Ranking nanobody variants against phospholipase A2 PC1

The target is basic phospholipase A2 PC1, from the sea krait Laticauda colubrina. The nanobody is modelled against a site made of loops and stretches of helix, where a phenylalanine and several leucines form a greasy patch with charged residues around its edge. The structures and binding effects here are all predictions, so experiments could tell a different story.

Target sequence: NLVQFSELIQCVNKGKRATYHYMDYGCYCGKGGSGTPVDALDRCCKTHDDCYGQAEKKGCFPLLSLYNFACFPGAPQCGKGNTCQRFVCACDLKAALCFAKSPYNNNNYNIDIKKKCQTLIYMRLQTQ

Starting nanobody: EVQLVESGGGLVQPGRSLTLSCAASGSSIEYDEMGWYRQAPGKQRELVAAIKLGRTNYADSVKGRFTISRDNAKNSIYLQMNSLRPEDTALYYCARYVKGRYYELYWGQGTQVTVSS

Predicted structure:
Amino acid sequence: NLVQFSELIQCVNKGKRATYHYMDYGCYCGKGGSGTPVDALDRCCKTHDDCYGQAEKKGCFPLLSLYNFACFPGAPQCGKGNTCQRFVCACDLKAALCFAKSPYNNNNYNIDIKKKCQTLIYMRLQTQ
Amino acid sequence: EVQLVESGGGLVQPGRSLTLSCAASGSSIEYDEMGWYRQAPGKQRELVAAIKLGRTNYADSVKGRFTISRDNAKNSIYLQMNSLRPEDTALYYCARYVKGRYYELYWGQGTQVTVSS
Repeated sequence: NLVQFSELIQCVNKGKRATYHYMDYGCYCGKGGSGTPVDALDRCCKTHDDCYGQAEKKGCFPLLSLYNFACFPGAPQCGKGNTCQRFVCACDLKAALCFAKSPYNNNNYNIDIKKKCQTLIYMRLQTQ
Repeated sequence: EVQLVESGGGLVQPGRSLTLSCAASGSSIEYDEMGWYRQAPGKQRELVAAIKLGRTNYADSVKGRFTISRDNAKNSIYLQMNSLRPEDTALYYCARYVKGRYYELYWGQGTQVTVSS
């Protein structure tokens, strides 16, 4: 679940950057979105969103799934669990590691999603 | 304010049935991801059943015995628990993710289910 994802992020970050910095970044970090990812960090989030999509296709509930992990020095590891728990933990672990390797650009925090994350074809099809 | 109120717990004999209810206040739960968790003494909390729209999922230990459902008119989810076993004894919690600016997780206070051996 998202509490455990936050714990994984903090395990890899060693508390260097609070989790909220990743919850409203670019087009994909936080509320799932559309458009072209704005940078490498946003691409981590798009990949994470896609990973959750695959979990849902398997019948899993990524937001509710409670998994186990251990925060070993230098290498967090997903623990024992059923297929859904292991899959969702793997999604979150990959994202946490991806975040740690990606530059953080403060200008991409809390961007105007309506202006910067639009897909013109998608807008025309929605006819709002 | 979002609140979740569980009810329906109690003391029952093995093999009997119970129905748990979780009434949500505030906004409609129709599109929300919701579930039932349980925590037995000395054990970690575990997800028992989950529901979002027409999709459901169950822990292996309860599959075939428990059924989760949603009633949008009553803004409630339910857990029908059949063929209860002593290992089902736990405090049962309702959980709800509400989509706002961020997803926010809400918990009920829990309802105790005790299956006597």

In the starting complex, target F61 is surrounded by binder E33 from CDR1 and A50, K52, R55 and N57 from CDR2. The binder's framework residues Y37, R45 and L47 cover target L64 and L66, while CDR3 reaches target L2, M23, D24, K31 and L63. Each mutant is built on and compared with the reference, meaning the best design so far.

Grafting I51E+K99E onto the starting reference is predicted to loosen its grip greatly. Binder I51 in CDR2 only grazes target F61, and K99 in CDR3 lies against target K31. The mutant has no reliable pose. Position 51 usually faces into a nanobody's core, where a charge could unsettle CDR2, but this pair cannot separate the two effects.

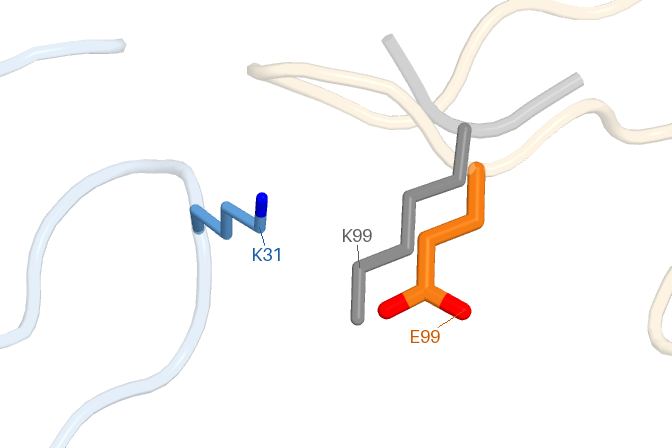
K99E is laid onto the earlier pose beside target K31, with the old side chain gray, the new one orange and the target blue. These views use one predicted model apiece and draw its polar contacts as dashes; a bond that most other predictions lack is treated as absent in the text.

After M34G+A50L, the binder is expected to bind far more loosely. Binder M34 in CDR1 brushes target L64 and A50 sits against target F61, but the mutant cannot be placed with confidence. Leucine may crowd F61, glycine may leave CDR1 poorly supported, or both.

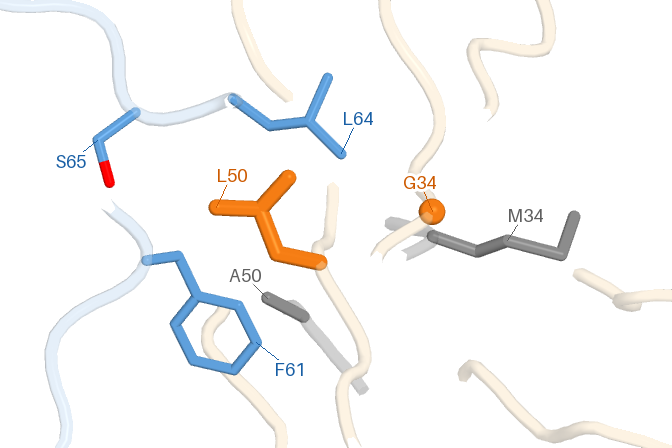
M34G and A50L are shown with target F61, L64 and S65.

G35F+R55K leaves the nanobody a much weaker binder in the prediction. Binder G35 in CDR1 lies just within reach of target L64, and R55 rests on target F61. No convincing complex emerges. There may be no room for a ring at 35, and lysine keeps arginine's charge but lacks its flat, stackable tip.

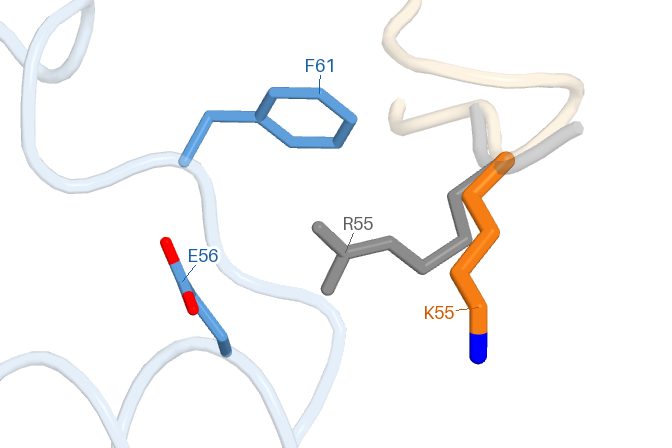
R55K is laid onto the earlier pose near target E56 and F61.

K99E alone is predicted to be neutral for binding. The glutamate still lies against target K31 and now forms a salt bridge with it, which may be worth little if the pair is exposed to water. The reference keeps K99. This points to I51E, alone or in combination, as the trouble in the first mutant.

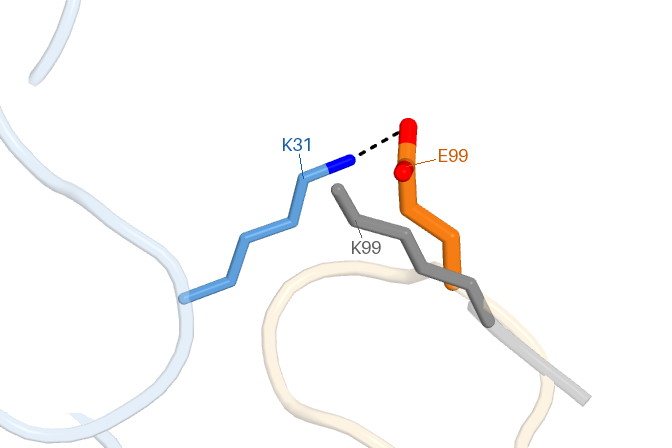
K99E is shown beside target K31.

Under K99Q+R101T, the computed affinity hardly moves. Binder R101 in CDR3 gives up a salt bridge to target D24, position 99 leaves target K31, and neither new residue finds a lasting partner. These charged contacts at the edge appear dispensable.

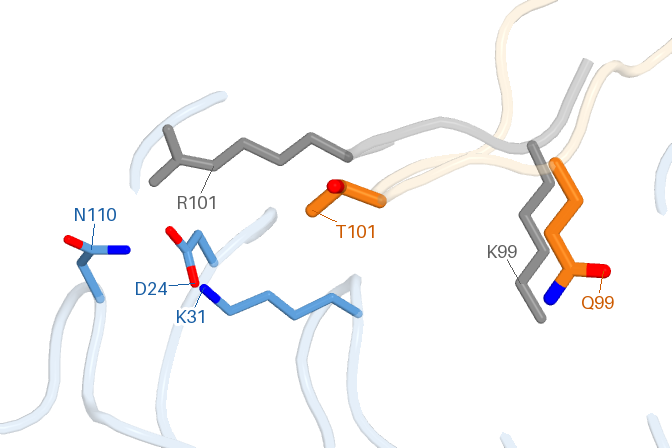
K99Q and R101T are shown with target D24, K31 and N110.

Computationally, the binder carrying R55F compares very unfavorably with the reference. An aromatic ring might seem a natural partner for target F61, yet replacing the arginine there leaves no dependable pose. Perhaps the position needs arginine's hydrogen bond donors, or its positive charge near target E56.

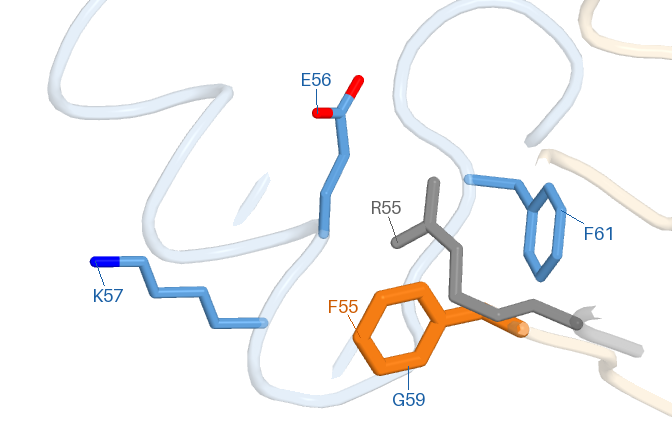
R55F is shown with target E56, K57, G59 and F61.

Grafting R55V onto the reference sharply loosens its modelled grip. Again the binder has no clear placement. Valine is short, branched and uncharged, so it probably can neither stretch along target F61 nor supply arginine's polar chemistry.

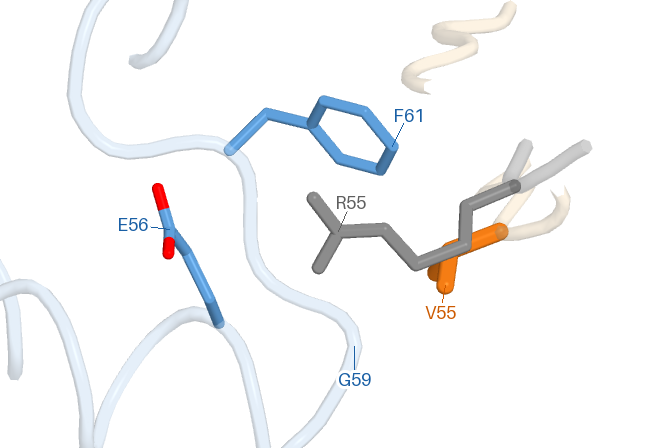
R55V is shown with target E56, G59 and F61.

After N57Y, the binder is predicted to bind tighter. The asparagine touches target F61 and hydrogen bonds to the backbone of target G59. Tyrosine stays on F61 and bonds to target N82 instead, while binder E33 loses its bond to the backbone of target L63. A broader ring against F61, with a hydroxyl that reaches a new partner, plausibly outweighs the losses. This mutant becomes the reference.

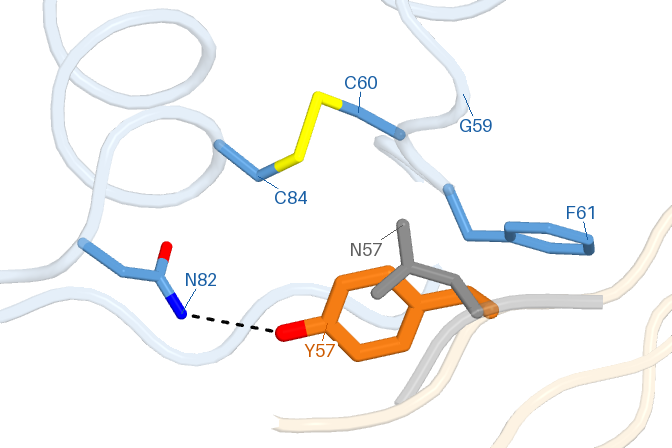
N57Y is shown with target G59, C60, F61, N82 and C84.

E33Q+Y97N leaves the nanobody a weaker predicted binder. Glutamine at 33 replaces a like-charge pairing with target E56 by a hydrogen bond, which looks helpful. In CDR3, however, Y97 touches target L2, L63 and L64 and bonds to the backbones of the first two, whereas N97 only touches L63. Binder R55 also slips off target F61. Either substitution could be responsible.

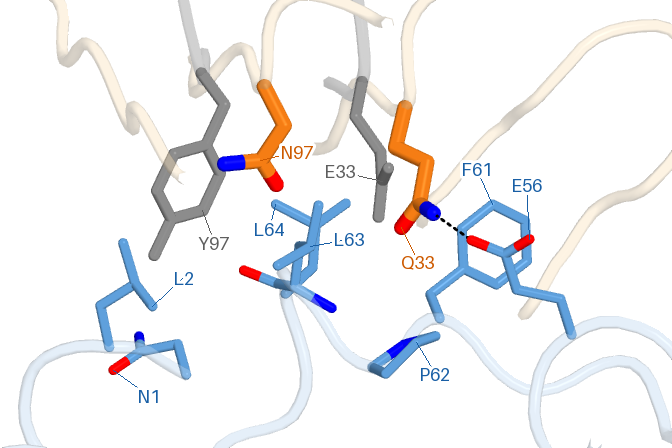
E33Q and Y97N are shown with target residues including L2, E56, F61, L63 and L64.

R55S+Y102H is computed to be strongly unfavorable for binding. In the reference, binder R55 lies along target E56 and F61, and Y102 in CDR3 meets target M23. The mutant yields no trustworthy pose. The earlier single substitutions make the loss of arginine the likelier cause, though histidine may contribute.

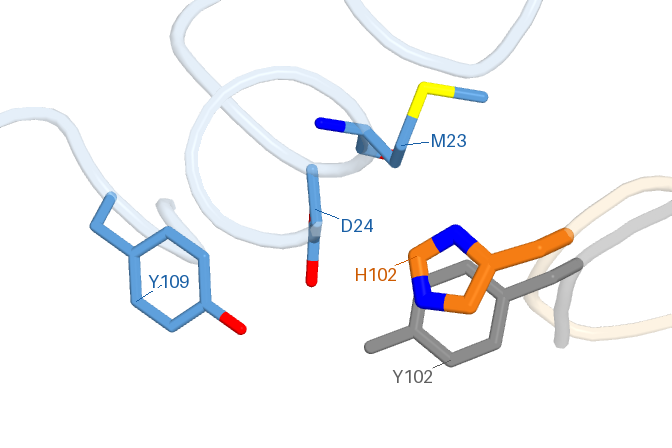
Y102H is shown with target M23, D24 and Y109.

Under Y97N alone, the predicted affinity stays about level, and the reference is unchanged. Asparagine lets go of target L2 and L64 but keeps both the contact and the backbone hydrogen bond with target L63. The large ring thus seems optional, and the earlier decline probably comes from E33Q or from the two substitutions together.

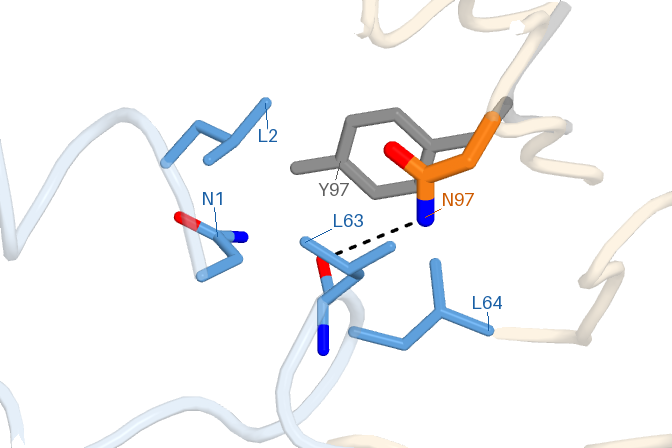
Y97N is shown with target N1, L2, L63 and L64.

Computationally, the binder carrying Y97F+R101E binds less well than the reference. Phenylalanine still touches target L2 and L63, but it has no hydroxyl and the backbone hydrogen bonds disappear. Glutamate at 101 loses the salt bridge to target D24 and might repel it, as the tolerated threonine would not. The cost could lie at either position.

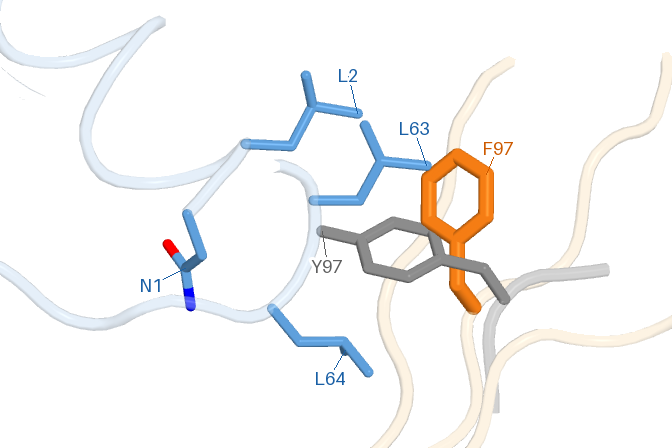
Y97F is shown with target N1, L2, L63 and L64.

Grafting M34F+K99Q onto the reference improves its predicted grip. Binder F34 only skims target L64, as methionine does, and Q99 loses touch with target K31. Elsewhere, binder Y57 gains a contact with target C84, binder E33 draws away from target E56 and L63, and binder Y97 loses its bond to the backbone of target L2. The bulkier residue at 34 may reposition the loops from within, but neither substitution is tested alone. Both pass into the new reference.

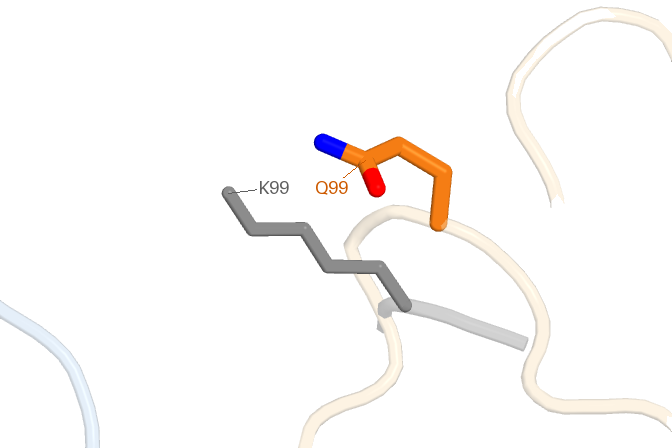
K99Q is shown with the old binder laid onto the new pose and no target residue near enough to draw.

After A50V, the binder is expected to bind much more loosely. Alanine sits directly against target F61, and with valine the complex has no well-defined pose. Two extra methyl groups seem to be enough to crowd the ring, which also fits the earlier mutant containing A50L.

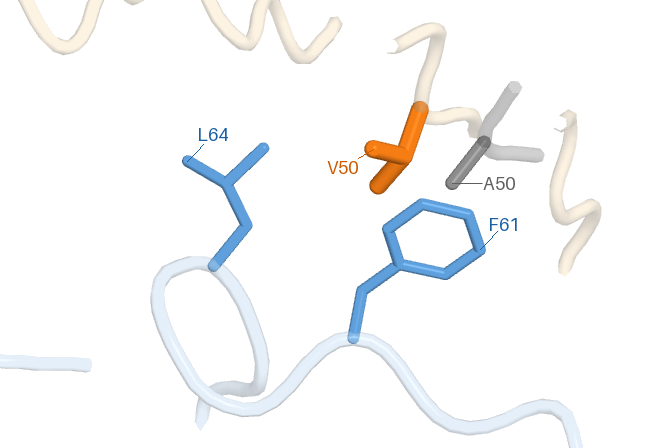
A50V is shown with target F61 and L64.

Y102F leaves the nanobody about as good a binder in the model. Binder Y102 has no persistent partner in this reference, while phenylalanine settles against target M23 and D24. Binder E33 and Y103 pick up target L63 and binder Y97 picks up target L2, but binder Y57 loses target C84. The added contacts bring no clear gain, so the reference stands.

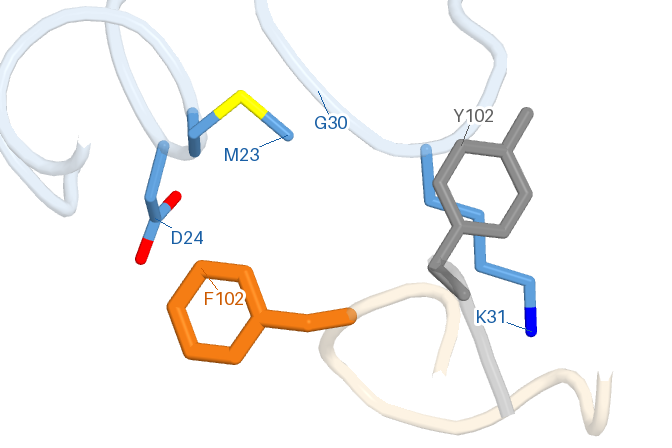
Y102F is shown with target M23, D24, G30 and K31.

The best design of the series carries M34F+N57Y+K99Q. Its predicted binding is far better than that of the start, and its interface is modelled with moderate confidence.

Final nanobody: EVQLVESGGGLVQPGRSLTLSCAASGSSIEYDEFGWYRQAPGKQRELVAAIKLGRTYYADSVKGRFTISRDNAKNSIYLQMNSLRPEDTALYYCARYVQGRYYELYWGQGTQVTVSS

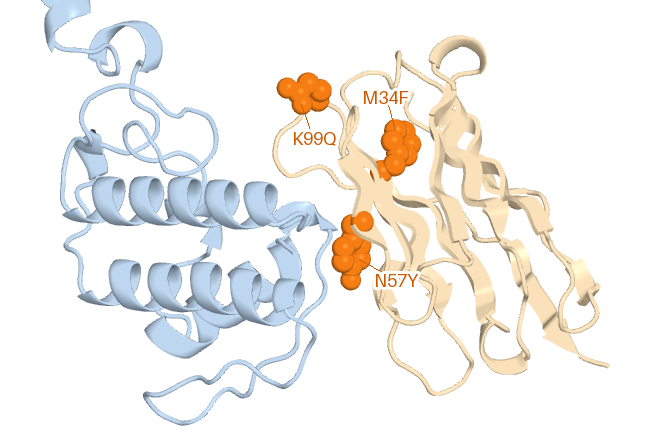
The final complex is shown with the target pale blue, the binder pale orange and the side chains changed by M34F+N57Y+K99Q as orange spheres.

The predictions favor, above all, a close fit around target F61. That means a small alanine at binder position 50, an arginine at 55 that lies along target E56 and F61 and bonds to the backbone of target C60, and a tyrosine at 57 that reaches target F61, N82 and C84. Binder E33 and K52 complete the enclosure. Beside it, binder Y37, R45 and L47 cover target L64 and L66, and binder Q44 bonds to target N68, although no mutant tests these framework contacts. Phenylalanine at binder position 34 is favored together with glutamine at 99.

The binder's CDR3 is more forgiving: position 97 accepts tyrosine or asparagine against target L63, and neither a salt bridge at 99 nor extra packing at 102 improves predicted binding. The clearest things to avoid are more bulk at 50 and replacing the arginine at 55. On the less direct evidence of paired substitutions, the predictions also discourage a charge at 51, glutamine at 33, glycine at 34, a large ring at 35 and Y97F+R101E.